The target was a DUF1797 domain-containing protein from Lactobacillaceae.

Target sequence: MTKSKLMGILNRLIAMLEDESGVEQNRRFEKDGNVACQVTLSQDKETWQLEEYQNNETFSFDDVDLVAIEVYDLLFDN

Starting binder: NNLLSSASAASYLRSLEDVREALSTRGGKTIVEAVEEAVREAGVDEEVSDDALRELARVGAETFIEETGSKGSPSLIERAFYKLFRIAFEEAAQ

Here is the predicted structure of the unmutated complex.
Amino acid sequence: MTKSKLMGILNRLIAMLEDESGVEQNRRFEKDGNVACQVTLSQDKETWQLEEYQNNETFSFDDVDLVAIEVYDLLFDN
Amino acid sequence: NNLLSSASAASYLRSLEDVREALSTRGGKTIVEAVEEAVREAGVDEEVSDDALRELARVGAETFIEETGSKGSPSLIERAFYKLFRIAFEEAAQ
């Protein structure tokens, strides 16, 4: 169907919102076979955290779209 | 003083109006979905200038903050919208 890389990232993050297990969700995103970042969704599903592995920094977001855009930037925009 | 005389300027203005409306009326769509649809429907077939992207990013970020009540950094949100529009226009031009 579509080949949007941004939508692919977004769909993986939306699956975290849709998980109803009640546990904290995380996903690792890879660039060239290496983990570039990890995204964590809080148990209450209100806060996203993006950990950049190269610089060991963590950023917080309150919206899934914003996270998806930043993940795209880390993986593809160079 | 041909503010609206070029095809690129006309396409830019239509895209701005369509994006503002798409964000305000998106319902259950995510922001990414709404922006990509609006850009695709605008039919822009030329590269969009950096100035146009910055204006779209300001409008998008303002609309987002107003609609969601986000307490995130306005400058970081605007930067994210700049990236989003750049990606959307690049994909539409393929």

All structures and binding outcomes here were predicted computationally, not measured.

## Round 1

The binder's first mutations were E to D at position 36 and I to M at position 87. In helix 2, E36 had hydrogen-bonded to target S4; in helix 4, I87 had rested against target L6 and Y72.

Predicted binding showed no real change, and the starting design remained the baseline. The binder shifted, D36 had no steady partner, and M87 kept only Y72. New contacts elsewhere, including a salt bridge from binder R79 to target E52, may have compensated.

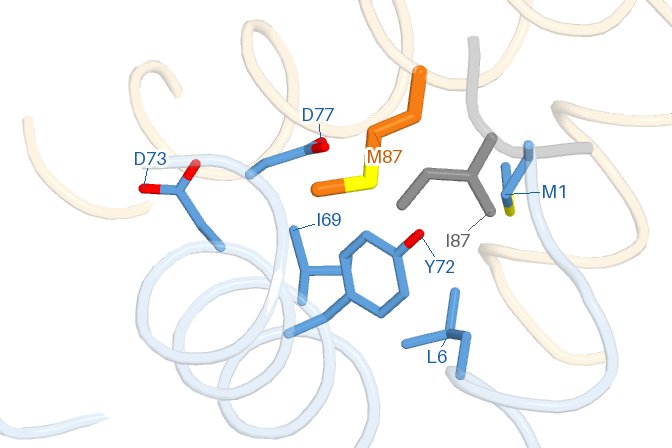
I to M at position 87, with the old side chain gray, the new one orange, and target residues including L6 and Y72 blue. These views use one predicted model apiece and draw its polar contacts as dashes; the text counts only contacts that most of the models share.

## Round 2

Next came G to Q at position 72, where the binder's loop glycine had only grazed target D62.

The model indicated a stronger interface, and this variant became the baseline. Q72 lay against target F61, D62 and L66 and hydrogen-bonded to the D62 backbone. Glutamine probably filled unused space while offering its amide to the main chain.

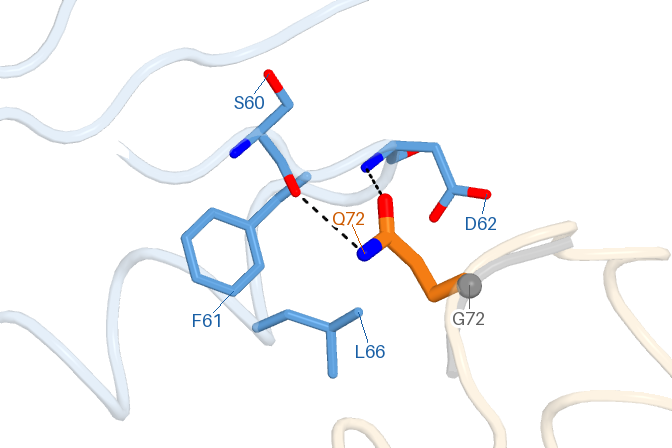
G to Q at position 72, beside target F61, D62 and L66.

## Round 3

This round paired T to K at position 30 with E to Q at position 91. The binder's loop residue T30 had touched target L10, and E91, in helix 4, target S4.

Carrying both, the binder was expected to attach less firmly, and neither was kept. K30 found no steady partner, Q91 moved to target T2, and the pose shifted, separating binder I31 from target D65. Either mutation could have disturbed the fit.

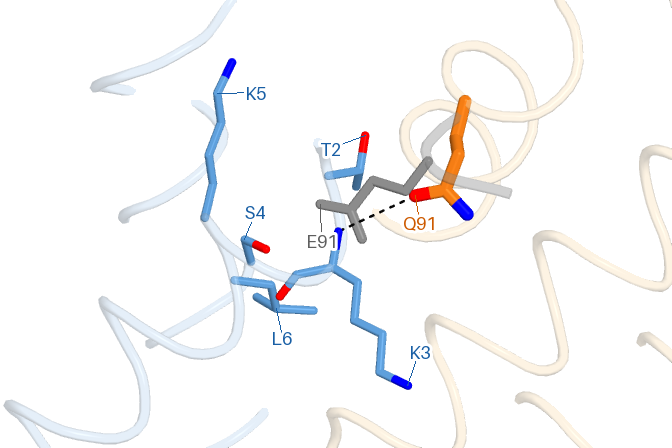
E to Q at position 91, with target T2 through L6.

## Round 4

V to N at position 32 came with I to V at position 87. Binder V32, in helix 2, had nestled among target L6, L10, D65 and I69, its backbone bonded to D65; I87 had touched target L6 and Y72.

Predicted binding went sharply downward, and the baseline stood. N32 kept the backbone bond but packed only against L6, while V87 retained just Y72. A polar amide probably suited this greasy patch poorly, though shortening residue 87 may also have mattered.

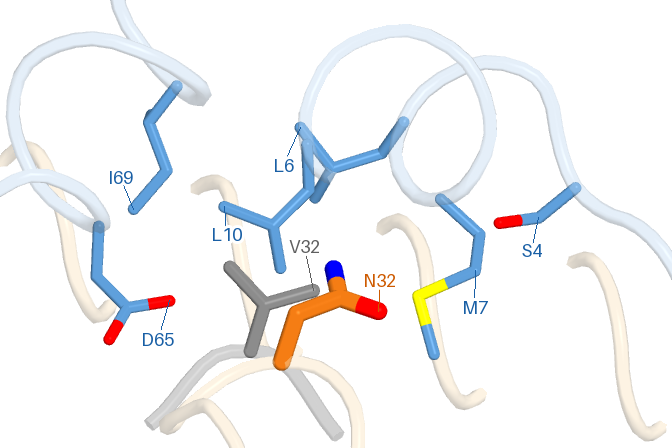
V to N at position 32, among target L6, L10, D65 and I69.

## Round 5

The mutations were T to S at position 25 and E to L at position 36. Binder T25, in helix 1, had made no lasting contact, while E36 had hydrogen-bonded to target S4.

According to the model, the pair strengthened the interface, and both entered the baseline. S25 still had no steady partner, L36 packed against target M7, and binder E91 gained a bond to the backbone of target L6. Hydrophobic packing at position 36 was a plausible reason, although neither mutation was tested alone.

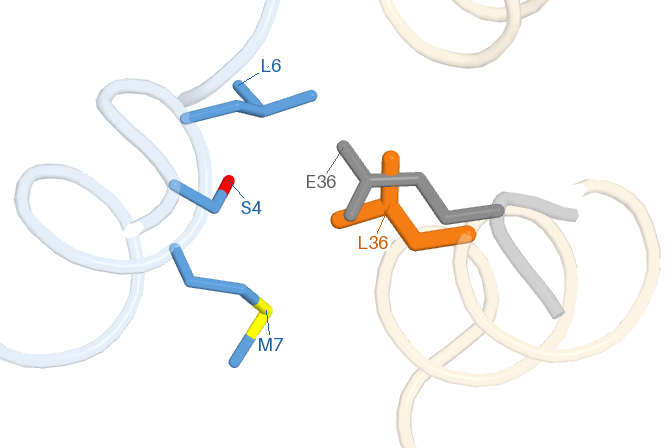
E to L at position 36, near target S4, L6 and M7.

## Round 6

V to H at position 32 was combined with K to N at position 83. Binder V32 had occupied the patch around target L6, L10 and I69. K83, in helix 4, had touched target I69 and formed salt bridges with E70 and D73.

With these, the binder was predicted to hold far less firmly, and both were dropped. It could not be placed reliably on the target, so no contacts explained the loss. Crowding by histidine and removal of the lysine's charge were both possibilities.

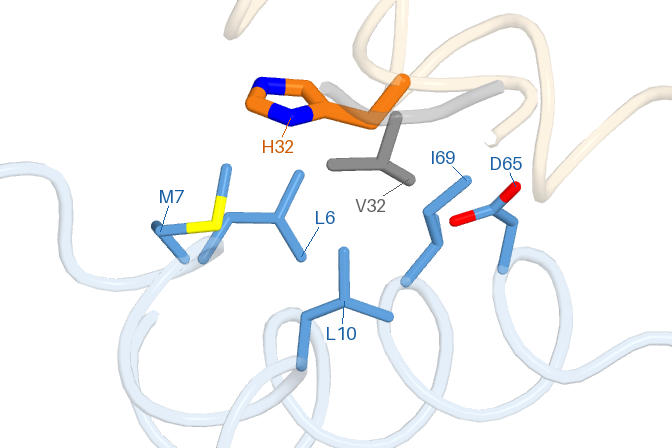
V to H at position 32, with target L6, L10, D65 and I69.

## Round 7

Here the binder took Q to N at position 72 and A to S at position 80. Q72 had touched target F61, D62 and L66, bonding in this baseline to the S60 backbone. A80, in helix 4, had brushed target L66 and I69.

Computed binding stayed about level, so the baseline was retained. N72 bonded to the backbone at S60 and D62 and still touched F61 and L66; S80 met I69 and bonded to target E70. The shorter amide apparently did much the same job.

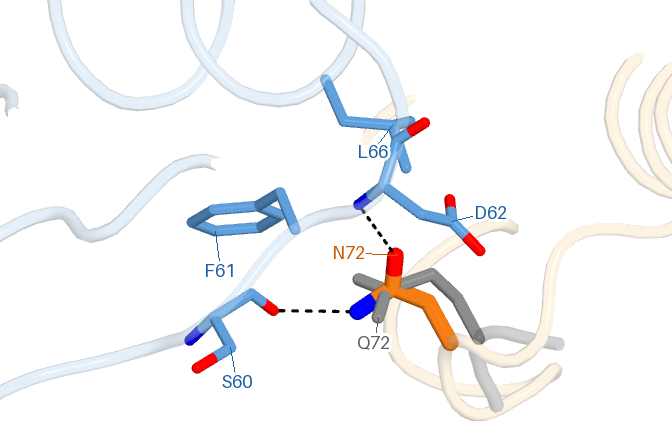
Q to N at position 72, beside target S60, F61, D62 and L66.

## Round 8

V to R at position 32 accompanied F to K at position 64. Binder V32 had packed among target L6, L10, D65 and I69, and F64, in helix 3, against target D63 and L66.

The model reported a much weaker interface, and the pair was set aside. R32 formed a salt bridge with D65, and K64 with D63, but they lost their packing on L6, I69 and L66. Binder T30 and I31 also lost their hydrogen bonds to D65. The new charge pairs seemingly could not replace that close fit.

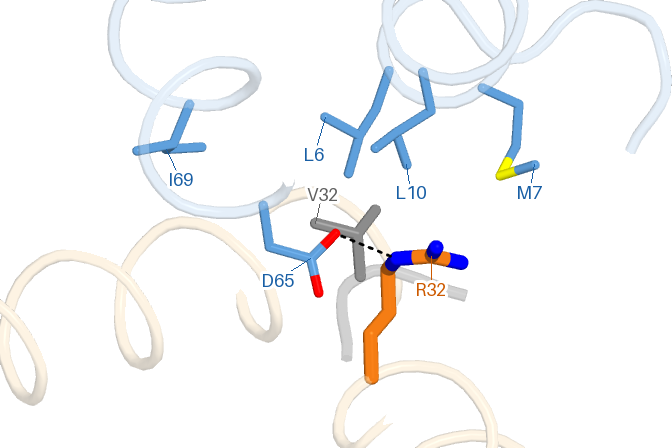
V to R at position 32, among target L6, L10, D65 and I69.

## Round 9

The sole mutation was R to K at position 86, in helix 4, where the arginine had formed a salt bridge with target D77.

Carrying lysine, the binder was expected to attach about as firmly, and the baseline kept arginine. K86 had no steady contact, and binder Q72 lost its bond to target S60. The D77 bridge therefore probably contributed little.

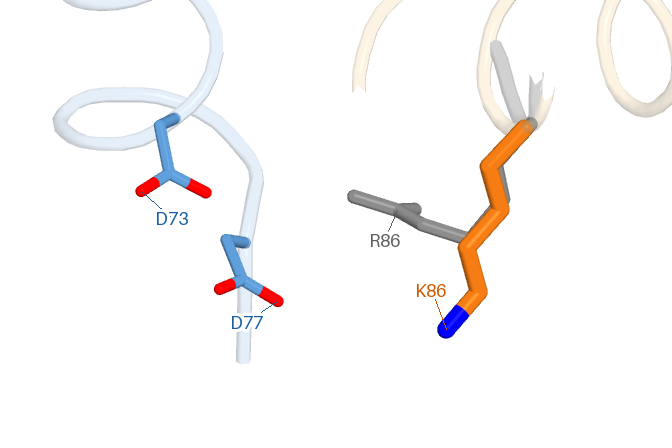
R to K at position 86, near target D73 and D77.

## Round 10

This round joined I to V at position 31 with L to F at position 84. Binder I31, in helix 2, had touched target D65 and bonded to it through the backbone; L84, in helix 4, had touched target I69.

Predicted binding moved upward, and both were carried forward. V31 preserved the backbone bond, and F84 reached target L6 as well as I69, while binder V32 gave up target L6 and L10. The larger ring may have covered this hydrophobic surface better, but the mutations' effects were not separated.

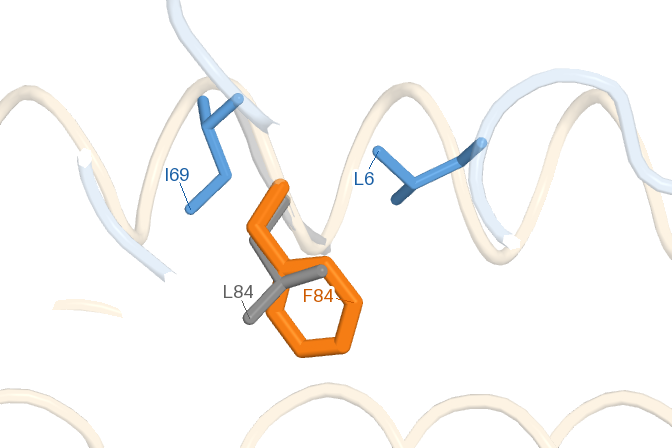
L to F at position 84, with target L6 and I69.

## Round 11

R to Y at position 86 came with E to S at position 91. Binder R86 had paired with target D77, while E91 had hydrogen-bonded to target S4 and the backbone of K5 and L6.

In the model, the interface weakened greatly, and neither was adopted. Y86 had no stable partner, and S91 merely skimmed target T2 and K3. Since losing the D77 bridge had been tolerated earlier, the missing glutamate bonds were the likelier cause, though tyrosine was never tested alone.

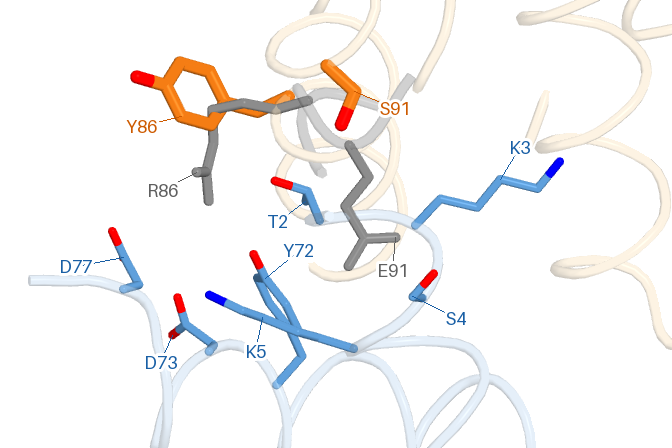
E to S at position 91 and R to Y at position 86, with target T2 through K5, Y72, D73 and D77.

## Round 12

E to P at position 91 was tried by itself, replacing the glutamate that had bonded to target S4, K5 and L6.

With proline, the binder was predicted to attach much less firmly, and the baseline stayed. P91 made no lasting contact, and binder L36 and R40 lost target L6 and S4, respectively. The carboxylate had probably capped exposed backbone NH groups at the start of the target helix. Proline could not do that, and may also have strained the binder's own helix.

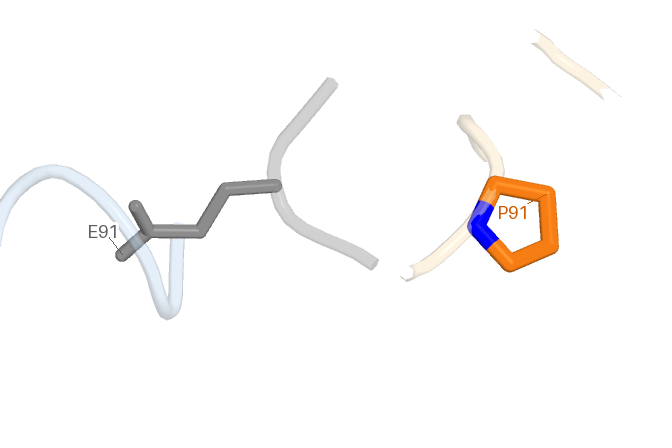
E to P at position 91, with the old binder overlaid on the new pose and no target residue near enough to draw.

## Round 13

Next was E to W at position 90, a helix 4 site with no steady target contact.

The computed effect on binding was essentially nil, and the baseline was unchanged. W90 only brushed target Y72, so it probably sat too far out to bury its ring usefully.

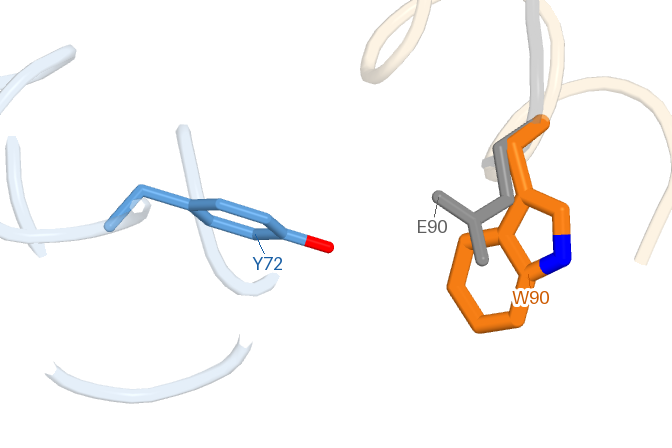
E to W at position 90, near target Y72.

## Round 14

L to E at position 36 was paired with E to Y at position 91. Binder L36 had covered target L6 and M7, and E91 had bonded to target S4, K5 and L6.

The model judged the interface weaker, and both were discarded. E36 kept only M7. Y91 touched S4 and bonded to target T2, but lacked the glutamate's original hydrogen bonds. Poorer hydrophobic packing and loss of the helix cap could each have contributed.

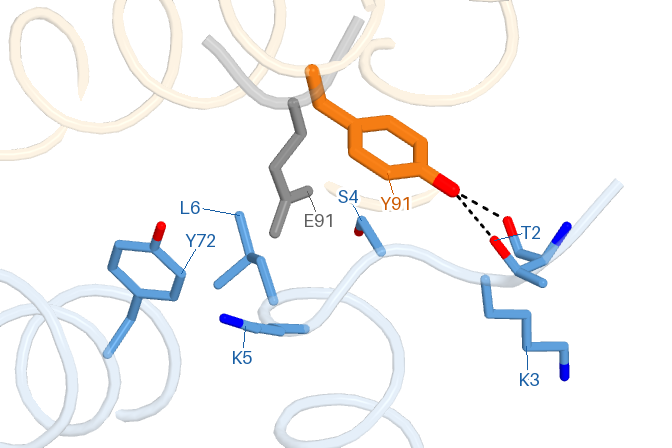
E to Y at position 91, with target T2 through L6 and Y72.

## Round 15

The mutations were Q to V at position 72 and E to I at position 91. Binder Q72 had lain against target F61, D62 and L66, bonding to the D62 backbone; E91 had engaged target S4 through L6.

Bearing both, the binder was expected to hold far less firmly, and the baseline stood. V72 touched only F61, and I91 rested on target T2 and K3. Neither side chain could form hydrogen bonds, which probably explained much of the loss.

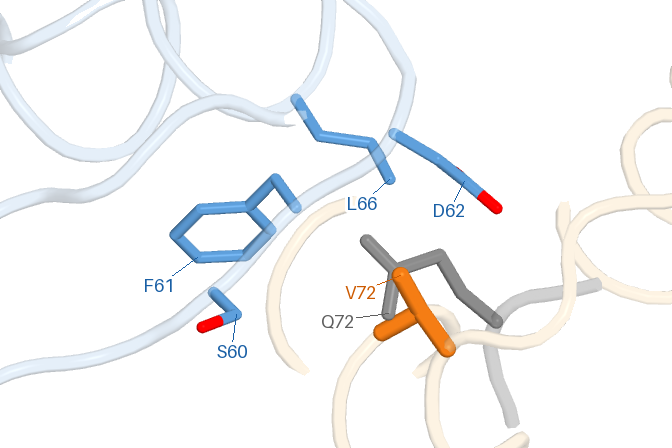
Q to V at position 72, beside target S60, F61, D62 and L66.

## Round 16

V to A at position 31 shortened a binder residue whose backbone had bonded to target D65.

Predicted binding went downward, so valine was kept. A31 retained that bond and also touched D65. Binder R40 lost target S4 and binder F64 lost D65, yet binder V32 regained hydrophobic packing. These mixed changes did not clearly explain the result.

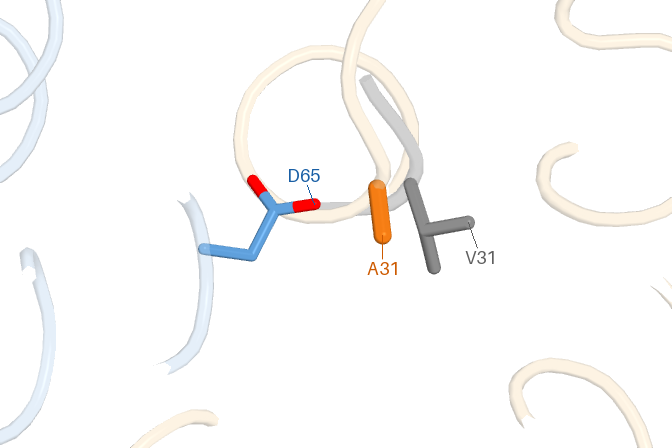
V to A at position 31, next to target D65.

## The design and its interface

The best design overall came from round 10, with predicted binding far better than the start's. It carried T to S at position 25, I to V at 31, E to L at 36, G to Q at 72 and L to F at 84.

Final binder: NNLLSSASAASYLRSLEDVREALSSRGGKTVVEAVLEAVREAGVDEEVSDDALRELARVGAETFIEETGSKQSPSLIERAFYKFFRIAFEEAAQ

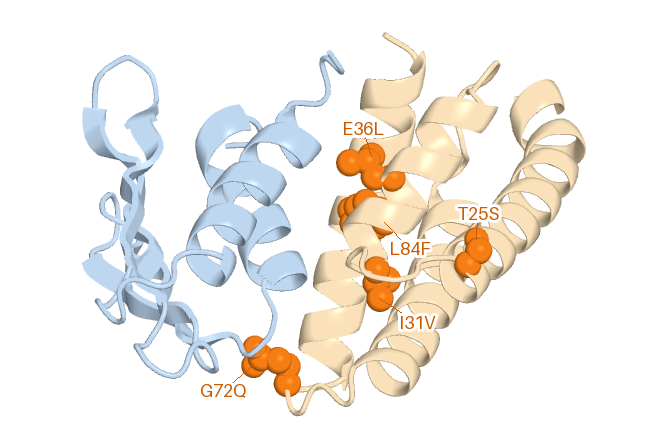
The final complex, with the target pale blue, the binder pale orange, and side chains differing from the start as orange spheres.

The predictions favored hydrophobic cover for target L6, M7, L66, I69 and Y72, supplied by binder L36, F64, F84 and I87. Around target D65, they favored hydrogen bonds from binder T30 and the backbone of residues 31 and 32, with valine at both positions. Among polar side chains, they favored an amide at binder position 72, reaching the target backbone near D62, and glutamate at 91, meeting target S4 through L6. Binder K83 paired with target E70 and D73, though its contribution was never isolated.

The model disfavored alanine at 31, every variant replacing E91, and every variant putting a polar or charged residue at 32, although those last always carried a second mutation. It was largely indifferent to lysine at 86 and tryptophan at 90.